# Fitting an antibody to a polymorphic toxin domain

This site on a polymorphic toxin type 50 domain-containing protein from Gammaproteobacteria poses a mixed chemical problem. Positively charged side chains lie beside aromatic and aliphatic ones, and the neighbouring loops are rich in glycine and amides. An antibody Fv has to cover nonpolar surface here without stranding polar groups away from water.

Target sequence: MSQRQNRHTAGTQQLEERGSVGFVNSVSDAQKVLDAYHSGQVKIPGKNGQDFPVVKFEGVTGTNVNLGVGITDQPTNVFVIKGTKKPSIFPTNPN

Starting Fv: VH: QVQLQESGPGLVKPSQTLSLTCSFSGFSLDAPMTAVGWIRQPSGKGLEWLAHIDDDGDTVYNPSLKSRLTISKDTSKNQVSLKITSVTAADTAVYFCAHLNQLNNILPYWGQGTLVTVSS VL: DIQMTQSTSSLSASVGDRVTITCRASQSISSKLNWYQQKPGKAVKLLIYYADKLASGVPSRFSGSGSGTDYTLTISSLQQEDFATYFCQQAYSKFLTFGQGTKLEIK

The two are predicted to dock like this:
């Protein structure tokens, strides 16, 4: 899990400085999503339009933020994973 | 307030390299899942996406133009640049830069565009 | 390559009319379809994202619908300020593509 995860984790200075995208409540929650993905606990992960993995993991609820379309506080258990060596986890639309 | 503004040469001769700069404010390319892209519109025609570059420096190019395109960024200056090599009259267009959200491929903020004419 | 087709290039209507603009994708795009408004000399404006979701600050007279390959933008009661060109864009692929545009002319 990358050090960039702090930019998407609640209560960090880095999120407060960059808070235009979603966040998870803790680094531990982000790690749970990542562990579920890598262990194969998530069946048939999707991909988003940038070909990043998309996983639904009910063990974690994150907050989706997308200010460009007016989403400020949307709960979700759907996540995008960016990066392969040091991945980061981002909440997205629950669809 | 998010704003983007394109700057370019106005006029470029055939076979030369076209260079464009997007200067933006109200967001940073350090922001996650953030990309800046280039879209062009020839007079009276539709929009053609060219390329985008994200906060990690990863790039995506339109496959039909990839051999002629180079996109780059300077995060400290809040700038993204595009180069198009070996231009012809077919490259005459209004060029837009836009914010791209990588979660969903939505372009919520665009610049006003800059006209580039390729002519002898 | 996903081709987006707007079969009507120009459309004339009067203030107060209900207007529908159509867009077709060359393959199913799973409702990942955005609509934009373009006016001369102004920045392009996002209206609708993901087929039917209204962007913040966009008047409620704008709506979107569709699925699979066929999508529509509807203006329920046309206003003078709605004179513009409207583009669809597929958000399904990282290789973004746009429709050719539909110019809405107010009589």
């Amino acid at each position: 899990m990358s050090q960039r995860q702090n930019r998407h984790t609640a209560g960090t200075q880095q999120l407060e400085e960059r808070g235009s995208v979603g966040f998870v409540n803790s680094v531990s929650d982000a790690q749970k999503v990542l562990d579920a993905y890598h262990s194969g606990q998530v069946k048939i992960p999707g991909k988003n339009g940038q070909d990043f993995p998309v996983v639904k993991f009910e063990g974690v609820t994150g907050t989706n933020v997308n200010l460009g379309v007016g989403i400020t506080d949307q709960p979700t258990n759907v996540f995008v994973i960016k990066g392969t060596k040091k991945p980061s986890i981002f909440p997205t639309n629950p669809n | 307030q998010v704003q983007l503004q394109e700057s370019g040469p106005g006029l470029v001769k055939p076979s030369q390299t076209l260079s464009l700069t997007c200067s933006f404010s109200g967001f940073s390319l350090d922001a996650p899942m953030t990309a800046v892209g280039w879209i062009r519109q020839p007079s009276g025609k539709g929009l053609e996406w060219l390329a985008h570059i994200d906060d990690d420096g990863d790039t995506v190019y339109n496959p039909s133009l990839k051999s002629r395109l180079t996109i780059s960024k300077d995060t400290s200056k809040n700038q993204v640049s595009l180069k198009i090599t070996s231009v012809t009259a077919a490259d005459t267009a209004v060029y837009f830069c836009a914010h791209l959200n990588q979660l969903n491929n939505i372009l919520p903020y665009w610049g006003q565009g800059t006209l580039v004419t390729v002519s002898s | 390559d996903i081709q987006m087709t707007q079969s009507t290039s120009s459309l004339s209507a009067s203030v107060g009319d209900r207007v529908t603009i159509t867009c077709r994708a060359s393959q199913s795009i799973s409702s990942k379809l955005n609509w934009y408004q373009q006016k001369p000399g102004k920045a392009v404006k996002l209206l609708i994202y993901y087929a039917d979701k209204l962007a913040s600050g966009v008047p409620s007279r704008f709506s979107g619908s569709g699925s699979g390959t066929d999508y529509t933008l509807t203006i329920s009661s046309l206003q003078q300020e709605d004179f513009a060109t409207y583009f669809c864009q597929q958000a399904y692929s990282k290789f973004l593509t746009f429709g050719q545009g539909t110019k809405l002319e107010i009589k």

All structures and outcomes described here are computed predictions, with no experiment behind them. The prefixes H: and L: mark the antibody's heavy and light chains, and unprefixed residues belong to the target. Numbering is sequential along each chain.

In the starting model, our first lead, CDR-H1 rests on a hydrophobic patch around Phe90, while CDR-H2 aspartates pair with Arg4 and Lys82. CDR-H3 and the light chain share the target loops carrying Gln50 and Val69.

## The heavy chain and the basic patch

Trial 1 combines H:Asp55→Gly and H:Asp56→Tyr in CDR-H2, and ranks far worse than the start. Both aspartates formed salt bridges with Lys82, and H:Asp56 also paired with Arg4. The variant cannot be placed reliably on the target. Lost charge complementarity is a plausible cause, although glycine may also loosen the loop.

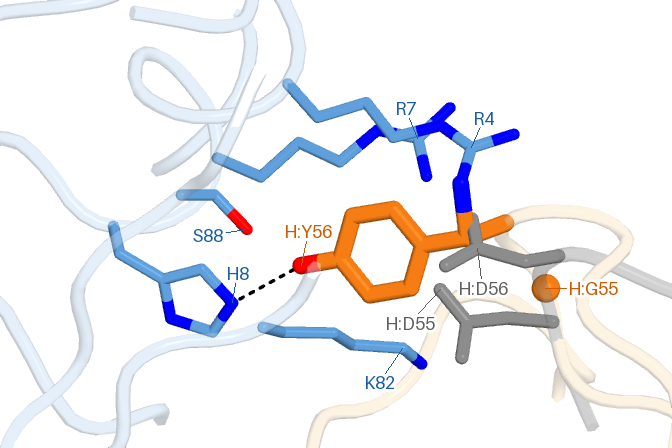
H:Asp55→Gly and H:Asp56→Tyr near Arg4 and Lys82, with old side chains in gray, new ones in orange and target residues in blue. Only one of the repeated predictions is pictured each time, with dashes for its possible hydrogen bonds; the description keeps to bonds found in a majority of the models.

Trial 2 brings together H:Asp30→Glu, H:Asp56→Glu and L:Lys53→Arg. It outperforms the start in silico and becomes the current lead. In CDR-H1, H:Glu30 keeps the Arg18 salt bridge and adds a backbone hydrogen bond to that residue. H:Glu56 still pairs with Arg4 and lies against Lys82, but loses the salt bridge to the lysine. In CDR-L2, L:Arg53 hydrogen-bonds to Asn93, whereas its predecessor had no lasting partner, and L:Ser56 gains a backbone hydrogen bond with Val69. Each mutation preserves charge while extending reach, which may help, but none can be credited alone.

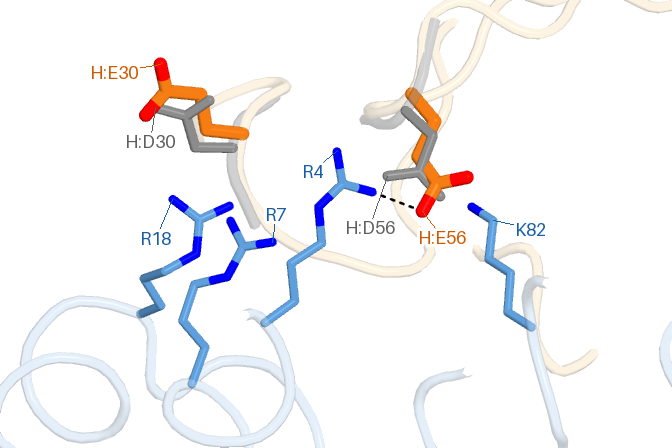
H:Asp30→Glu and H:Asp56→Glu with Arg4, Arg7, Arg18 and Lys82.

## Polar contacts across both chains

With H:Asn101→Asp, L:Lys32→Arg and L:Arg53→Lys, trial 3 ranks worse than the current lead. H:Asp101 in CDR-H3 retains the hydrogen bond to Asn66, and L:Arg32 in CDR-L1 turns a faint contact with Lys47 into a hydrogen bond to its backbone. However, L:Lys53 gives up Asn93, and H:Glu30 loses its Arg18 salt bridge. These losses may outweigh the new bond.

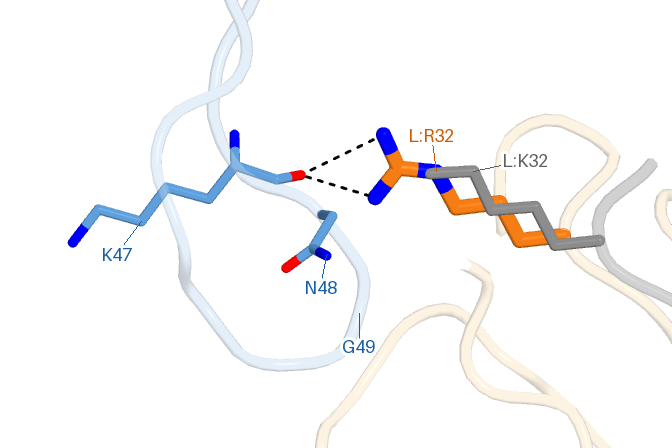
L:Lys32→Arg beside Lys47, Asn48 and Gly49.

Trial 4, H:Glu56→Trp with L:Lys94→Asn, underperforms in silico by a wide margin. The glutamate paired with Arg4, while the CDR-L3 lysine paired with Asp51, lay along Gln50 and shared a backbone hydrogen bond with Gly49. No dependable complex emerges, perhaps because neutral replacements remove salt bridges from both chains at once.

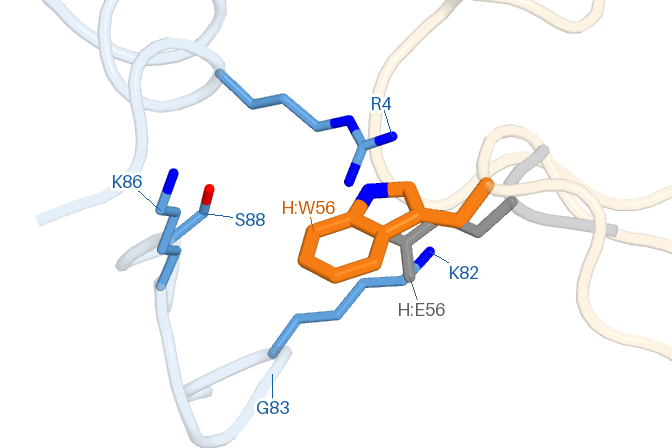
H:Glu56→Trp among Arg4, Lys82 and Lys86.

Trial 5 pairs H:Asn101→Thr with L:Ser93→Gly and ranks far worse. H:Asn101 hydrogen-bonded to Asn66, whereas the CDR-L3 serine only grazed Gly49. The variant's binding geometry is uncertain. Threonine may be too short for that bond, or glycine may make CDR-L3 too flexible.

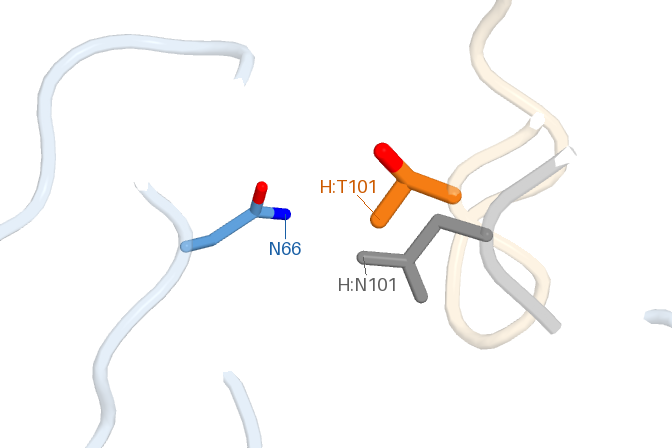
H:Asn101→Thr next to Asn66.

In trial 6, L:Arg53→Trp and L:Tyr92→Leu together underperform the current lead in silico. Tryptophan loses the Asn93 hydrogen bond and finds no steady replacement, while the CDR-L3 leucine skims Gly49 much as tyrosine did. A bulky ring may be a poor match for the amide-rich edge around Asn93.

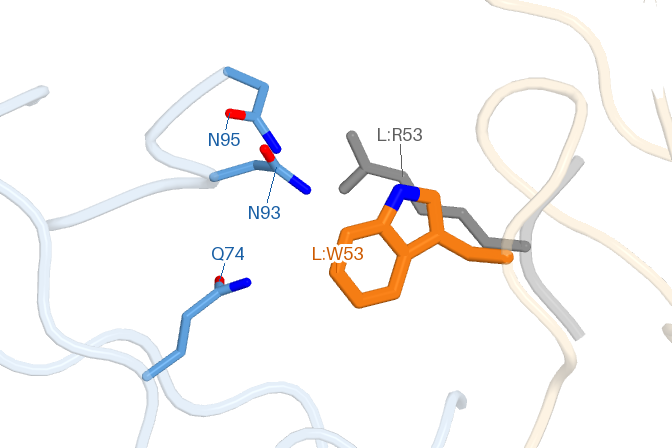
L:Arg53→Trp with Gln74, Asn93 and Asn95.

## The surfaces around Phe90 and Val69

Trial 7 makes H:Ala31→Ser and H:Met33→Gly in CDR-H1, and the design ranks worse. Methionine nestled against Phe52, Val80, Lys82 and Phe90, but glycine retains only marginal contact with the last two. Serine, like the alanine before it, hardly engages the target. H:Leu103 now reaches Phe90, while L:Ser56 loses its bond to Val69. The likeliest cost is the hydrophobic space that methionine leaves empty.

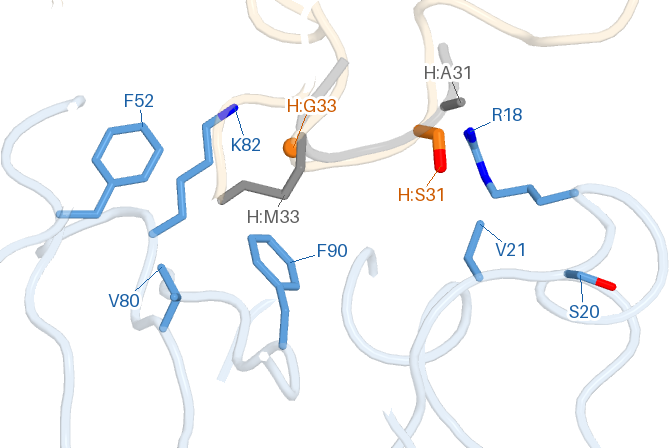
H:Ala31→Ser and H:Met33→Gly facing Val21, Phe52, Val80, Lys82 and Phe90.

H:Leu100→Phe and L:Tyr49→Arg make up trial 8, which ranks far worse. The CDR-H3 leucine made only slight contact with Gln50, and the framework tyrosine leaned on Val69. The prediction gives no trustworthy arrangement for the variant. A charge beside valine could be unfavorable, as could a larger side chain at the base of CDR-H3.

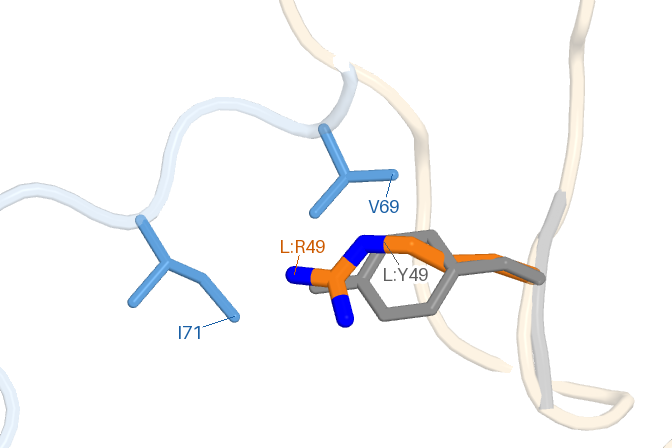
L:Tyr49→Arg near Val69 and Ile71, with the variant overlaid on the earlier design's pose.

Trial 9 introduces H:Asp55→Tyr and L:Ala55→Val; it ranks better, and both mutations are carried forward. In CDR-L2, valine sits against Val69, which alanine scarcely reached. The tyrosine gives up the Lys82 salt bridge and only brushes Lys82 and Phe90, but H:Glu56 takes over that pairing. Hydrogen bonds from H:Glu30 to Arg18 and from H:Gln102 to Lys82 disappear. Closer nonpolar contact may explain the gain, and, unlike in trial 1, an acid remains at heavy position 56 to compensate.

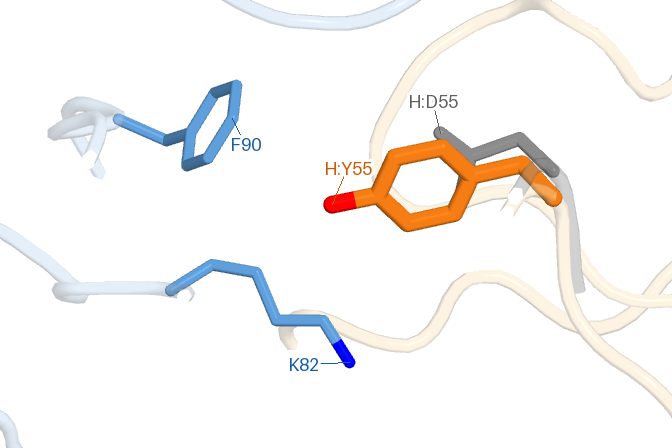
H:Asp55→Tyr beside Lys82 and Phe90.

Trial 10, H:Tyr109→Phe with L:Arg53→Lys, ranks about level with the current lead and is not retained. Either ring at the end of CDR-H3 covers Gly68, suggesting that the hydroxyl adds little. L:Arg53 is by now only loosely associated with Asn93 and Asn95, and lysine has a similarly faint contact with Asn95.

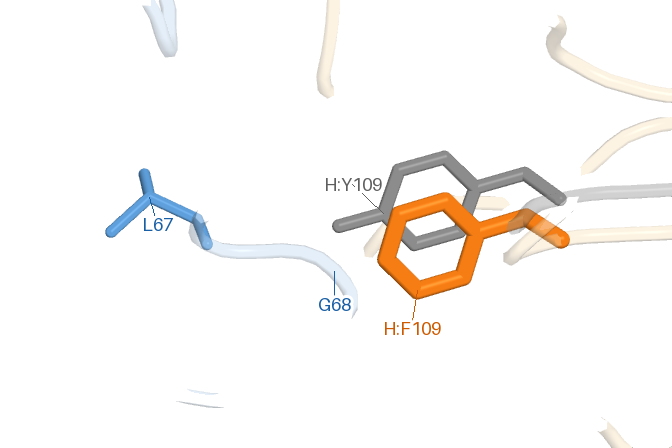
H:Tyr109→Phe next to Leu67 and Gly68.

Trial 11 tests H:Asn104→Thr and L:Ser56→Val, and the ranking is essentially unchanged, so the current lead stays. In CDR-H3, either residue sits at the fringe of Asn66, Thr92 and Asn93. L:Val56 preserves the backbone bond with Val69 and adds packing against Val69 and Gly70. Extra contact does not automatically improve a design.

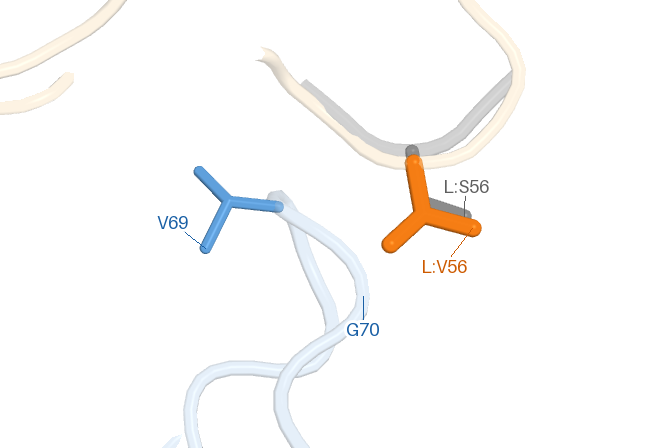
L:Ser56→Val alongside Val69 and Gly70.

Carrying H:His52→Ser, H:Ile106→Met and L:Val55→Phe, trial 12 strongly underperforms in silico. The CDR-H2 histidine hydrogen-bonded to Gln50, while the CDR-H3 isoleucine and L:Val55 both met Val69. The variant settles into no reliable orientation. Serine may fall short of Gln50, and the longer or bulkier replacements may crowd Val69.

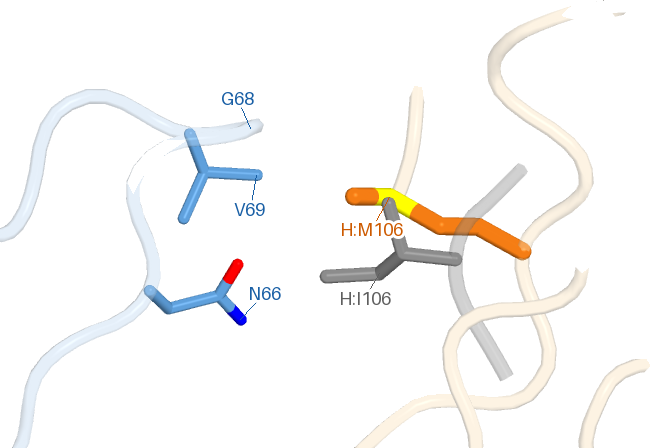
H:Ile106→Met with Asn66, Gly68 and Val69.

Trial 13 joins H:Pro32→Asn to L:Tyr49→Met and ranks far worse. The CDR-H1 proline fitted against His8, Val21 and Phe90, and the tyrosine against Val69. The new contacts cannot be read with confidence, but asparagine plausibly sacrifices both rigidity and nonpolar surface. Both trials that replace L:Tyr49 fare badly, though neither isolates it.

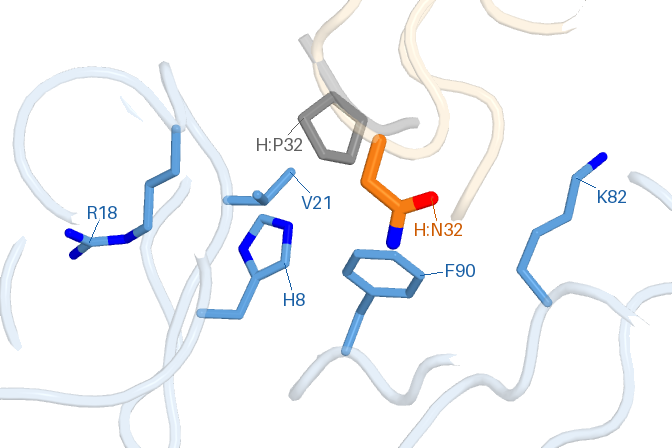
H:Pro32→Asn near His8, Val21 and Phe90, with the variant superimposed on the earlier design's pose.

## The Lys47–Gln50 segment and CDR-L2

In trial 14, H:Asn105→Thr with L:Arg53→Lys outperforms the current lead in silico and replaces it. The CDR-H3 threonine keeps the Gln50 hydrogen bond but releases Gly49. L:Lys53 now lies against Asn95 and hydrogen-bonds to it, where arginine made only glancing contact. Elsewhere, L:Lys32 bonds to the Lys47 backbone and L:Ser56 meets Gly70, while H:Asn101 loses its bond to Asn66. The same lysine appeared without a gain in trials 3 and 10, so the benefit may come from threonine or from the combination.

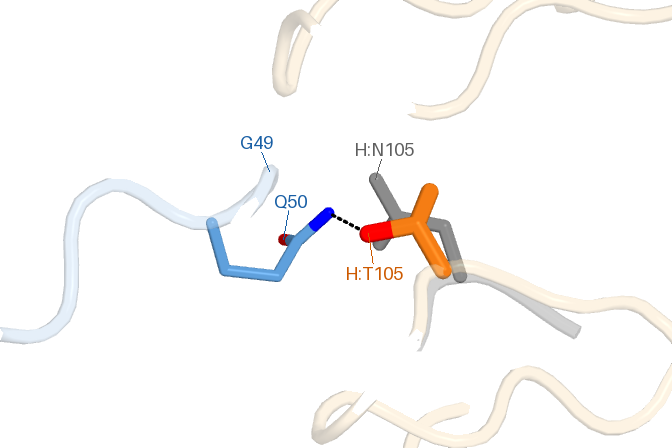
H:Asn105→Thr beside Gly49 and Gln50.

Trial 15 applies L:Lys32→Gln and L:Val55→Ala, and ranks far worse than the current lead. Glutamine loses the bond to the Lys47 backbone, and alanine only just reaches Val69. Packing of H:Met33 against Lys82 and of L:Ser56 against Gly70 also disappears. H:Asn101 regains Asn66 and H:Ile106 closes on Val69, apparently without making up the difference.

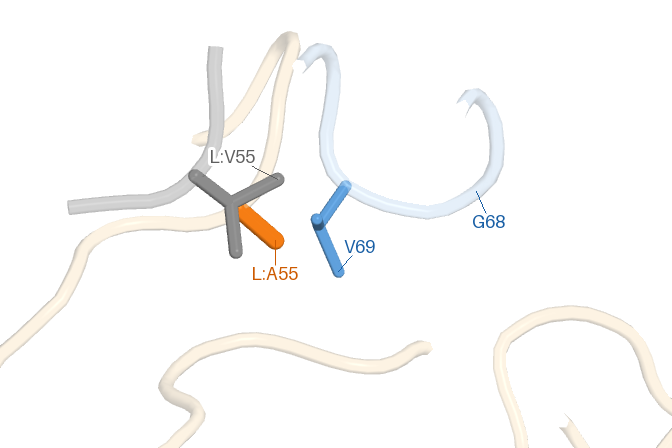
L:Val55→Ala facing Gly68 and Val69.

## The whole interface

The best design overall comes from trial 14 and ranks far better than the start. It carries H:Asp30→Glu, H:Asp55→Tyr, H:Asp56→Glu, H:Asn105→Thr and L:Ala55→Val, with light position 53 back at its original lysine.

Final Fv: VH: QVQLQESGPGLVKPSQTLSLTCSFSGFSLEAPMTAVGWIRQPSGKGLEWLAHIDYEGDTVYNPSLKSRLTISKDTSKNQVSLKITSVTAADTAVYFCAHLNQLNTILPYWGQGTLVTVSS VL: DIQMTQSTSSLSASVGDRVTITCRASQSISSKLNWYQQKPGKAVKLLIYYADKLVSGVPSRFSGSGSGTDYTLTISSLQQEDFATYFCQQAYSKFLTFGQGTKLEIK

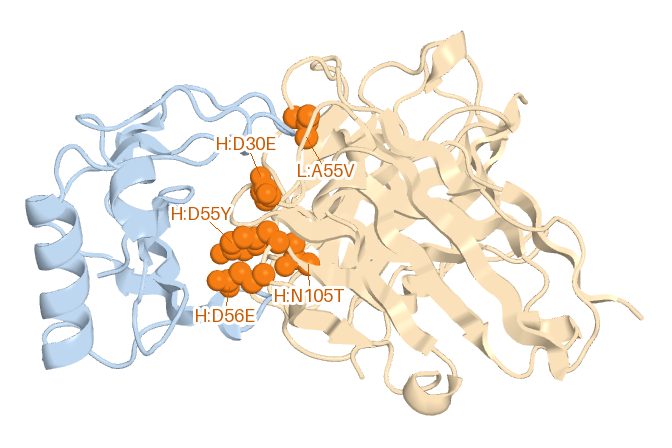
The final complex, with the target in pale blue, the binder in pale orange and side chains that differ from the start as orange spheres.

The predictions favor acids facing Lys82, supplied by H:Asp54 and H:Glu56, next to nonpolar side chains on the patch formed by Val21, Phe52, Val80 and Phe90, supplied by H:Pro32, H:Met33 and H:Leu103. H:Glu30 ends with just a backbone hydrogen bond to Arg4, so the value of its charge is less clear. Around Gly68 and Val69, the models favor rings at L:Tyr49, H:Pro108 and H:Tyr109, a compact hydrophobe at L:Val55 and a backbone bond from L:Ser56.

The target's polar stretches are best matched, in these predictions, by polar partners. H:His52, H:Gln102 and H:Thr105 surround Gln50, H:Asn104 meets Asn66 and Asn93, and L:Lys32, L:Lys53 and L:Lys94 reach the Lys47 backbone, Asn95 and Asp51 respectively. Because every trial combines mutations, these preferences remain inferences. The changes the predictions appear to disfavor are replacing the acid at heavy position 56 with an aromatic residue, stripping nonpolar side chains from CDR-H1, introducing glycine into contact loops, and putting charge or excess bulk beside Val69.